# Side-chain changes in a nanobody designed against TraB

The target is the protein TraB, of which the sequence used here may represent a single domain.

Target sequence: MASTPNSLNPTGPAPKMMPEGSRKVCVLNGSRQLDQVVKGEWMTIKVLPENGLPKGIYQLAEATKPDTGKDGKESAYTGQVLHVDSKAVYQLSGKGIVEHSRSAFADLEAKGDQIVAGRTYTVGYVNGKGTARPGQAASLAQQQQRSASKGGGISL

The starting binder is a nanobody of 122 residues: QVQLQESGGGLVQAGGSLRLSCAAAGRTFSLDSMGWFRQAPGKEREFVGTMILLNGATYYADSVKGRFIISRDNAKNTVYLQMNSLKPEDTAVYYCAAKDDGVAFSGDADYWGQGTQVTVSS

Predicted starting complex, target first:
């Protein structure tokens, strides 16, 4: 029979998917929990309001970095903020979780606005700089409609 | 911002005890954990122990488990490190550390005190 586990690590190292210090956000009936691997086990560190986020278990280590447009391309990410920490803002975006530098929200924070988990933001990147604003990205049709109404002489 | 101030360091004989304190000031209600690291001369800073403030659960490095006890008092915003059965290898600068989001195990704390020297003589 294979061997004796120790009390910290029963048969060897923890599975690859659960490294020490890993964090997840669990959205359950009315609450959102931040959990962290501590001594090989998940421990709840913080309990927060659900704020309308979809139920699920979100592994923060699976977040991807945004394309910041350093090759001259622009990019934008729209979705609910899942989690905010001192260095990053994690956003639900169509394919998964995107990890933005907190600096992308600096203009909002400088105006005194808080970054609100559960709220939808659009984070746009131009020339490596991210800028977040609340709400959905305007559609192309809405952009064209707005440009036309801004053109002057248009009867209301 | 959170400011951390350690106190209680000093010289103690092997086998003795010492109690360190860490007072937190500022925006302390946002903290998830408070704990202790130490750094011996010529070595990297190492984790000693931490408390999860939500429920008071404590965790320790194997080298100190059973000898060191982290507690807090009803005066709030202060954690303690009771160090018992001290050994010369416990000689180090002890740093209080706190984190807004999670638990720090490897120097990833958000806030650090300036450190207090503990010297254990034989």
């Amino acid at each position: 029979m294979a061997s004796t586990p120790n009390s910290l690590n029963p048969t060897g190292p923890a599975p690859k998917m659960m490294p020490e210090g890993s964090r997840k956000v669990c959205v359950l009936n009315g609450s959102r929990q931040l959990d962290q691997v501590v001594k090989g086990e998940w421990m709840t560190i913080k309990v927060l309001p659900e704020n309308g986020l979809p139920k699920g278990i979100y592994q923060l280590a699976e977040a991807t970095k945004p394309d910041t447009g350093k090759d001259g391309k622009e990019s934008a990410y729209t979705g609910q903020v899942l989690h905010v920490d001192s260095k990053a803002v994690y956003q639900l975006s169509g394919k998964g979780i995107v990890e933005h530098s907190r600096s992308a929200f600096a203009d909002l924070e400088a105006k005194g606005d808080q970054i609100v988990a559960g709220r939808t933001y659009t984070v746009g990147y131009v020339n490596g700089k991210g800028t977040a604003r609340p709400g959905q990205a305007a559609s192309l049709a809405q952009q064209q409609q707005r440009s036309a109404s801004k053109g002057g002489g248009i009867s209301l | 911002q959170v400011q951390l101030q350690e106190s209680g360091g000093g010289l103690v004989q092997a086998g003795g005890s010492l109690r360190l304190s860490c007072a937190a000031a500022g925006r302390t209600f946002s903290l998830d954990s408070m704990g202790w690291f130490r750094q011996a001369p010529g070595k990297e800073r190492e984790f000693v122990g931490t408390m999860i403030l939500l429920n008071g659960a404590t965790y320790y490095a194997d080298s100190v488990k059973g000898r060191f006890i982290i507690s807090r008092d009803n005066a709030k915003n202060t954690v303690y490190l009771q160090m018992n059965s001290l050994k010369p290898e416990d000689t180090a600068v002890y740093y209080c550390a706190a984190k807004d989001d999670g638990v720090a195990f490897s120097g990833d704390a958000d806030y650090w005190g300036q450190g207090t020297q503990v010297t254990v003589s034989s």

The site comprises strand residues of TraB, including Arg23, Gln36, Val38 and the run from Met43 to Val47, together with loop residues such as Glu20, Lys39, Asp85 and Ser86. Both chains are numbered sequentially, without an antibody numbering scheme. Every structure and binding outcome described here comes from computation, and none from measurement. Each variant is made from, and compared with, the best design so far, called the working design.

## 1. G102K

The model estimates that G102K greatly diminishes binding. Gly102, in the binder's CDR3, only grazes target Leu34, Gln36 and Ile45, and the lysine variant has no reliable pose. There may be too little room here for a long, charged side chain.

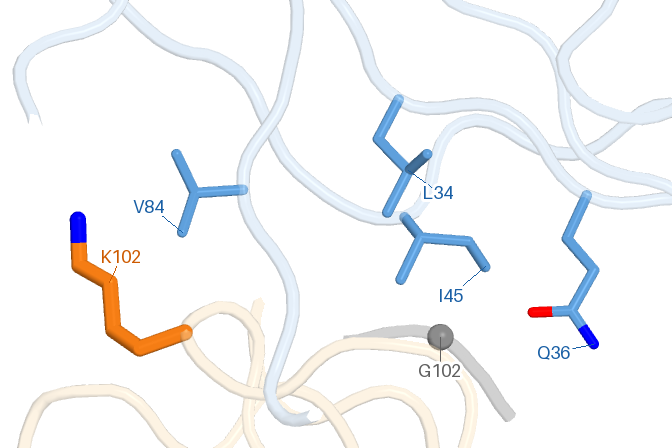
G102K laid onto the earlier pose, with the old residue gray, the new side chain orange and target Leu34, Gln36, Ile45 and Val84 blue. Dashes in these pictures mark polar contacts in a single prediction; the text counts only contacts that most of the models share.

## 2. D101R

Set against the working design, D101R is predicted to bind far worse. Asp101 of CDR3 forms a salt bridge with target Arg23 and a hydrogen bond with His83, although it lies against the like-charged Asp85. Arginine yields no dependable pose, perhaps because it is much larger and would repel Arg23.

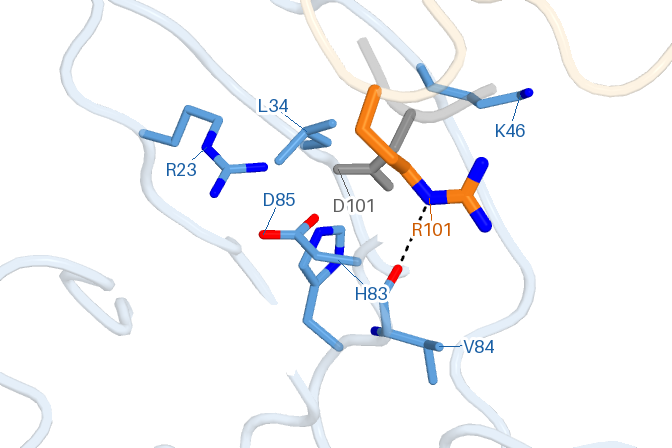
D101R with target Arg23, Leu34, Lys46, His83, Val84 and Asp85.

## 3. Y59D

Should Y59D be adopted, the target is expected to be held about equally tightly. Tyr59 of CDR2 rests on target Val38, Lys39 and Met43, whereas aspartate reaches only Lys39. A negative charge near that lysine may offset the lost packing. The working design keeps tyrosine.

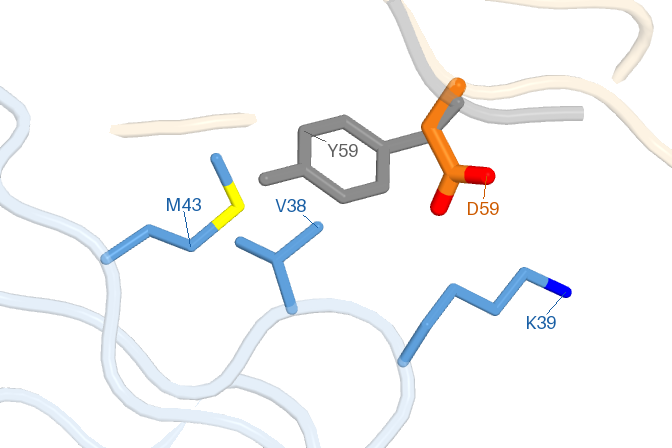
Y59D with target Val38, Lys39 and Met43.

## 4. I52M

By the model's estimate, I52M diminishes binding. Ile52 of CDR2 lies against target Met43 and Ile45, and with methionine the binder cannot be placed with confidence. Both side chains are hydrophobic, so methionine's greater length may be the difficulty.

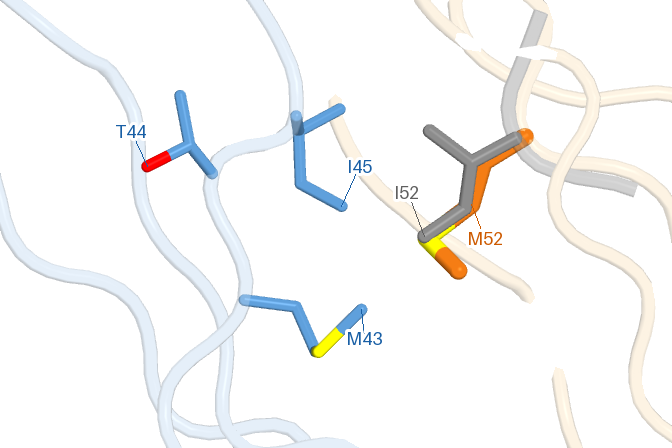
I52M with target Met43, Thr44 and Ile45.

## 5. I52W, D101K and G102T

The variant combining I52W, D101K and G102T is judged a far worse binder in the prediction, and no reliable pose emerges. It adds bulk beside target Met43 and Ile45, reverses the charge facing Arg23 and fills the space left by glycine. Any of these could be responsible.

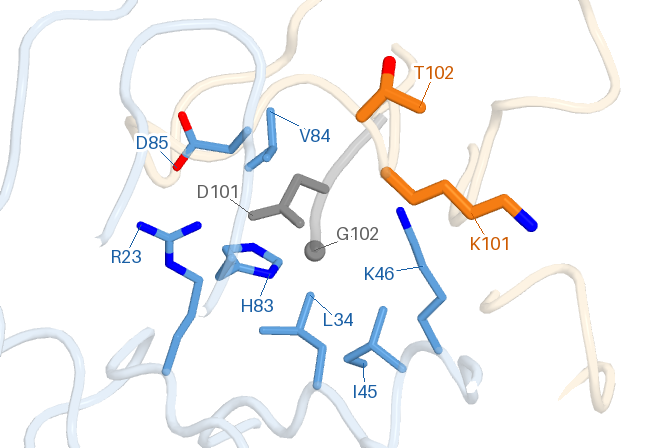
D101K and G102T laid onto the earlier pose, near target Arg23, Ile45, His83 and Asp85.

## 6. L54F

With L54F, the target is predicted to be held far more tightly. Leu54 of CDR2 touches target Thr44 and Ile45, and phenylalanine extends this contact to Lys46 and Val47. The broad ring probably covers the strand more fully. Elsewhere, binder Asp101 gains contact with target Ser86, while Asp100 loses a backbone hydrogen bond to Lys46. This variant becomes the working design.

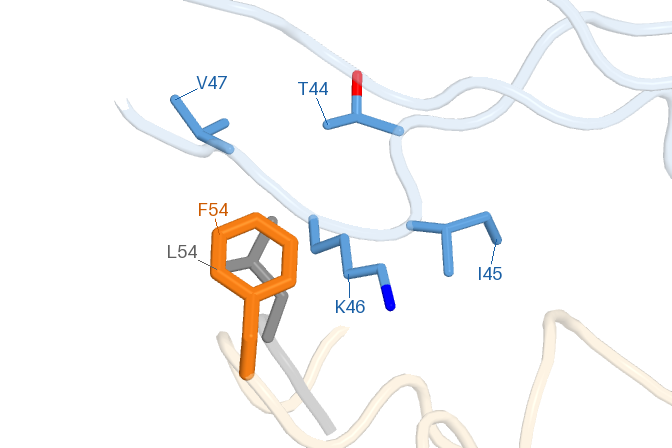
L54F with target Thr44, Ile45, Lys46 and Val47.

## 7. F105P

The model estimates that F105P sharply reduces binding. Phe105 of CDR3 sits against target Val38, and the proline variant lacks a trustworthy pose. Proline removes the aromatic ring and constrains the backbone, either of which could unsettle the loop.

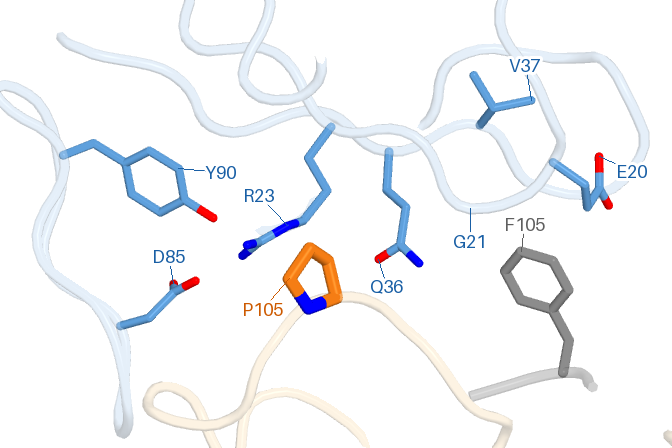
F105P laid onto the earlier pose, near target Glu20, Arg23, Gln36 and Val37.

## 8. D100E

Compared with the working design, D100E is predicted to bind better. This CDR3 residue touches target Ser86 both before and after, so the contacts do not explain the gain, though glutamate offers the same charge with a longer reach. Glu100 is carried forward.

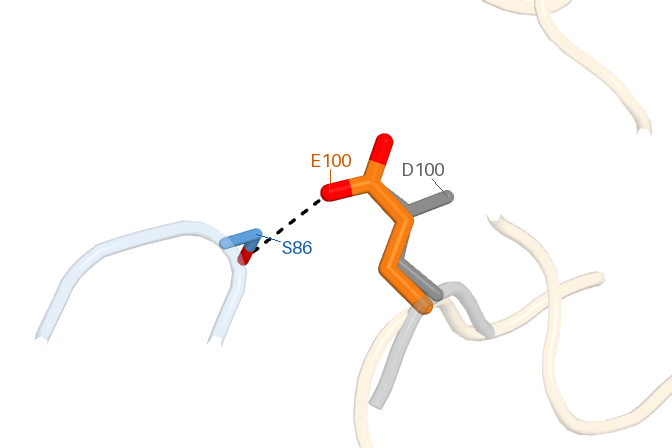
D100E with target Ser86.

## 9. D101Q

Should D101Q be adopted, the target is expected to be held far more weakly. In the working design, Asp101 now lies against target Asp85 and Ser86 and hydrogen-bonds to both the backbone and side chain of Ser86. Glutamine retains only the Asp85 contact. Relieving the like-charge pairing apparently cannot repay the loss of bonds made by the short carboxylate.

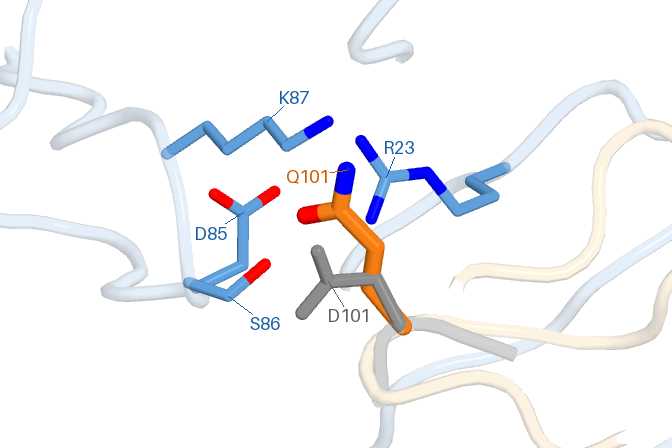
D101Q with target Arg23, Asp85, Ser86 and Lys87.

## 10. Y59E, V103I and F105Y

The model estimates that Y59E, V103I and F105Y together boost binding. Tyr59 by now touches only target Met43; glutamate keeps that contact and adds packing and a salt bridge with Lys39. In CDR3, Ile103 preserves valine's backbone hydrogen bond to target Gln36 and spreads from Val38 onto Met43 and Ile45. Tyr105 adds Lys39 to the ring's contacts with Glu20 and Val38.

Target Lys39 also regains a backbone hydrogen bond from framework Tyr60 and a salt bridge from framework Asp62, while binder Asp32 loses its packing against Lys46. Better charge pairing and wider hydrophobic coverage may both contribute, but no single change can be credited. All three enter the working design.

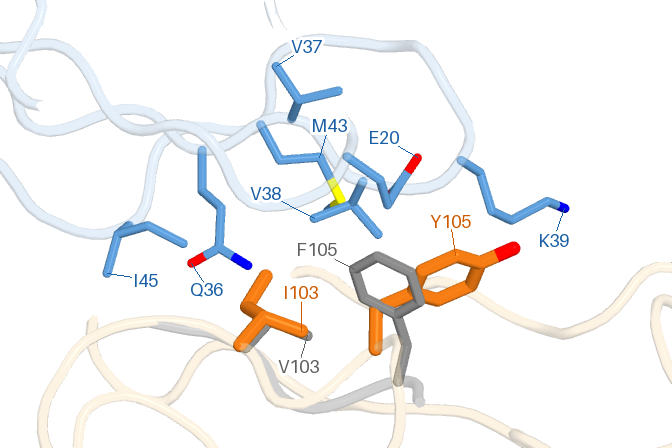
V103I and F105Y with target Glu20, Gln36, Val38, Lys39, Met43 and Ile45.

## 11. I52L, E59Y and Y105L

The variant carrying I52L, E59Y and Y105L is assessed as far worse in predicted binding. Leu52 keeps isoleucine's contacts, but Tyr59 gives up the salt bridge to target Lys39 and trades Met43 for Val38, and Leu105 touches only Glu20. Binder Tyr60 and Glu100 lose hydrogen bonds to Lys39 and Ser86 respectively, and Ile103 leaves Val38. A weaker hold around Lys39 and Val38 is a plausible cause.

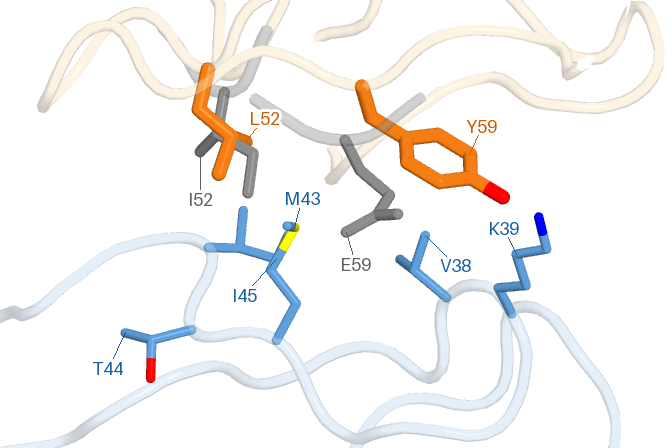
E59Y and I52L with target Val38, Lys39, Met43, Thr44 and Ile45.

## 12. F54L

If F54L is adopted, the modelled hold on the target becomes far weaker. Leucine still reaches target Thr44, Ile45 and Val47, but not Lys46. Binder Glu59 also leaves Met43, and Glu100 leaves Ser86. This reversal mirrors variant 6 and suggests that the ring helps to seat the whole interface.

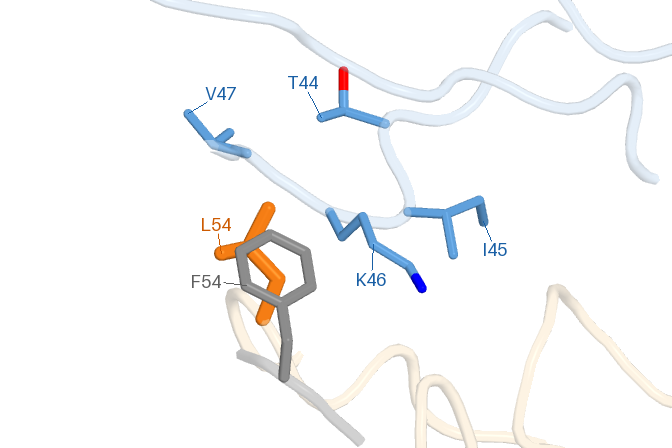
F54L with target Thr44, Ile45, Lys46 and Val47.

## 13. F54L, A104V and Y105D

According to the model, F54L, A104V and Y105D together greatly diminish binding, leaving no credible pose. Ala104 of CDR3 has no lasting target contact to lose, but two contacting rings disappear, and Asp105 could bring a negative charge near target Glu20. F54L alone is already costly, so the effect of the other changes is unknown.

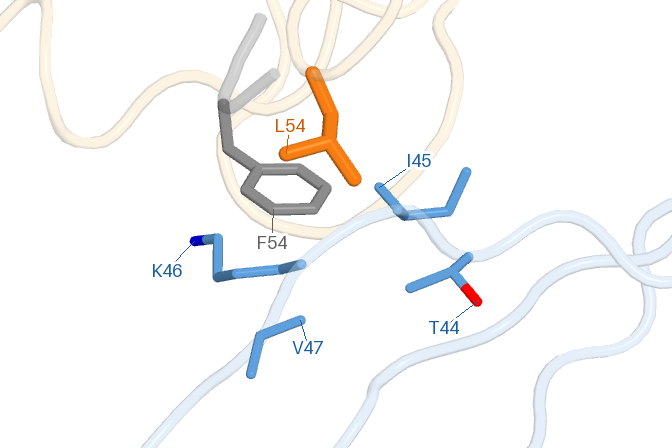
F54L with the target strand from Thr44 to Val47.

## 14. Y105A

Relative to the working design, Y105A is predicted to bind worse. Tyrosine covers target Glu20, Val38 and Lys39, whereas alanine makes no persistent contact. Binder Glu59 picks up Val38, but this seems insufficient to replace the ring.

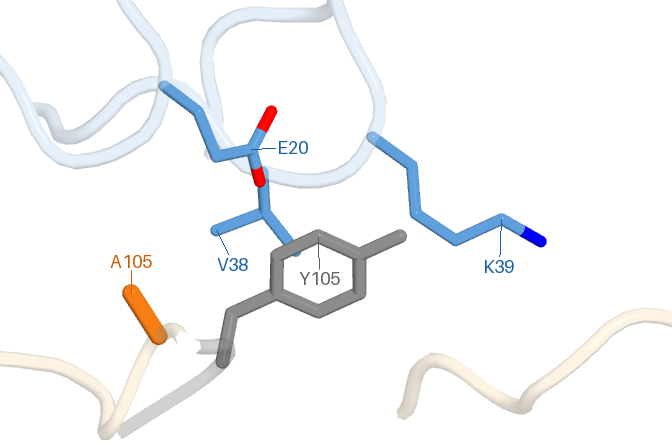
Y105A with target Glu20, Val38 and Lys39.

## 15. F54L, E59Y and D101T

Should F54L, E59Y and D101T be adopted, the target is expected to be held far more weakly. The changes remove the ring on the target strand, an acid paired with Lys39 and the carboxylate bonded to Ser86. No reliable pose remains, and their shares of the loss cannot be separated.

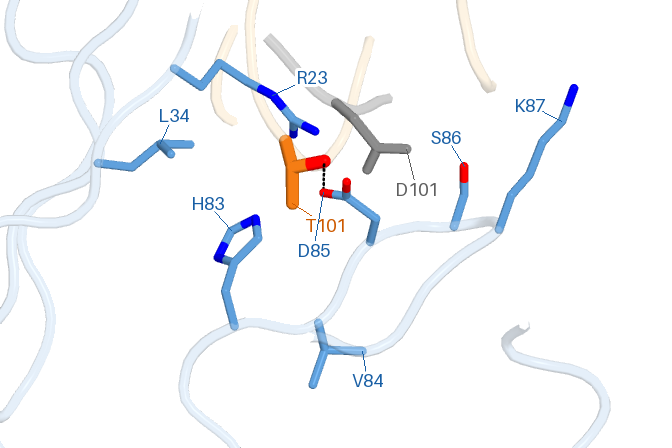
D101T with target Arg23, His83, Asp85, Ser86 and Lys87.

## 16. I52S

The model estimates that I52S leaves binding about unchanged. Serine loses target Met43 but still touches Ile45 and hydrogen-bonds to its backbone. Binder Asn55 gains hydrogen bonds to the backbone of Thr44 and Ile45, while Phe54 loses contact with both, and Glu59 shifts from Met43 to Val38. Polar bonds to the strand appear to compensate for lost packing. The working design retains Ile52.

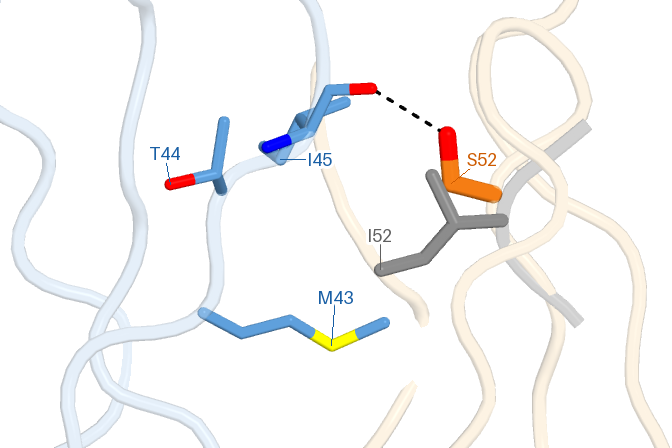
I52S with target Met43, Thr44 and Ile45.

## 17. A104G, Y105L and D108N

The combination of A104G, Y105L and D108N is judged to have worse predicted binding. CDR3 positions 104 and 108 make no stable target contact before or after, while Leu105 keeps Val38 but loses Glu20 and Lys39. Loss of the ring would agree with Y105A, although the other changes could affect the loop's shape.

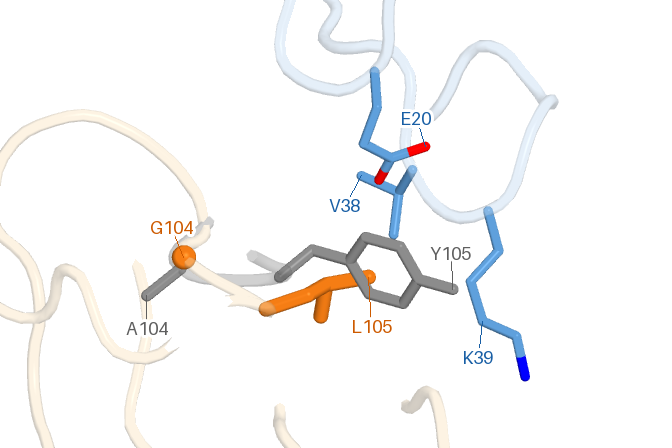
Y105L and A104G with target Glu20, Val38 and Lys39.

## 18. S106K

With S106K in place, the target is predicted to be held more weakly. Like serine, lysine at this CDR3 position only brushes target Glu20, and no salt bridge forms. Binder Glu59, Asp101 and Ile103 gain contacts with target Val38, Arg23 and Gln36 respectively, so the contacts leave the decline unexplained.

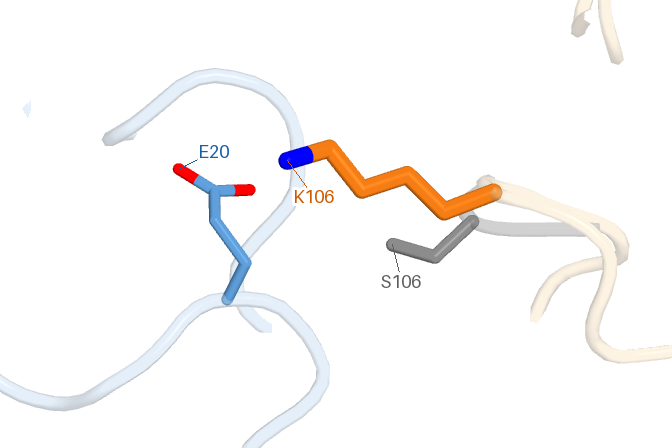
S106K with target Glu20.

## The final design and what TraB asks of a binder

The best design overall is variant 10, which carries L54F, Y59E, D100E, V103I and F105Y. Its modelled interface is confident, and it is predicted to bind far better than the starting nanobody.

Final sequence: QVQLQESGGGLVQAGGSLRLSCAAAGRTFSLDSMGWFRQAPGKEREFVGTMILFNGATEYADSVKGRFIISRDNAKNTVYLQMNSLKPEDTAVYYCAAKEDGIAYSGDADYWGQGTQVTVSS

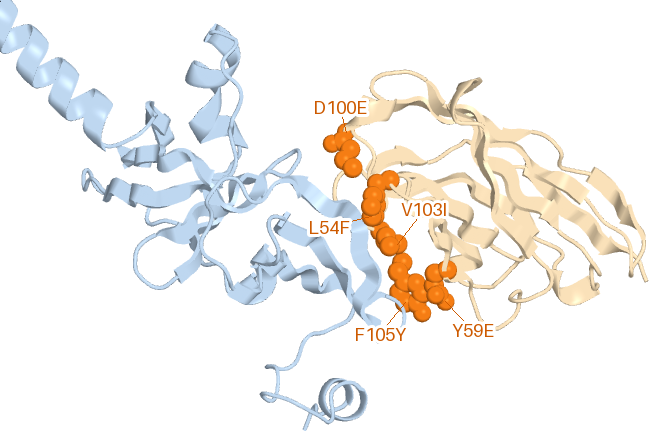
The final complex, with the target pale blue, the binder pale orange and side chains that differ from the start as orange spheres.

The predictions most clearly favor an aromatic ring at binder position 54, over target Thr44 to Val47, and aspartate at 101, bonded to Ser86. They also prefer glutamate to aspartate at 100, and a ring at 105 across Glu20, Val38 and Lys39. Glu59, which joins Asp62 in pairing with target Lys39, and Ile103, which covers Val38, Met43 and Ile45, are supported only as part of a combination. Position 52 accepts either isoleucine for packing or serine for hydrogen bonding, and Asp32 of CDR1 supplies a salt bridge to target Lys46.

The predictions argue against leucine at 54, methionine at 52, proline or alanine at 105, and lysine at 102 or 106. Every variant that replaces Asp101 also fares far worse, so a nearby like charge is not in itself a reason to remove that aspartate.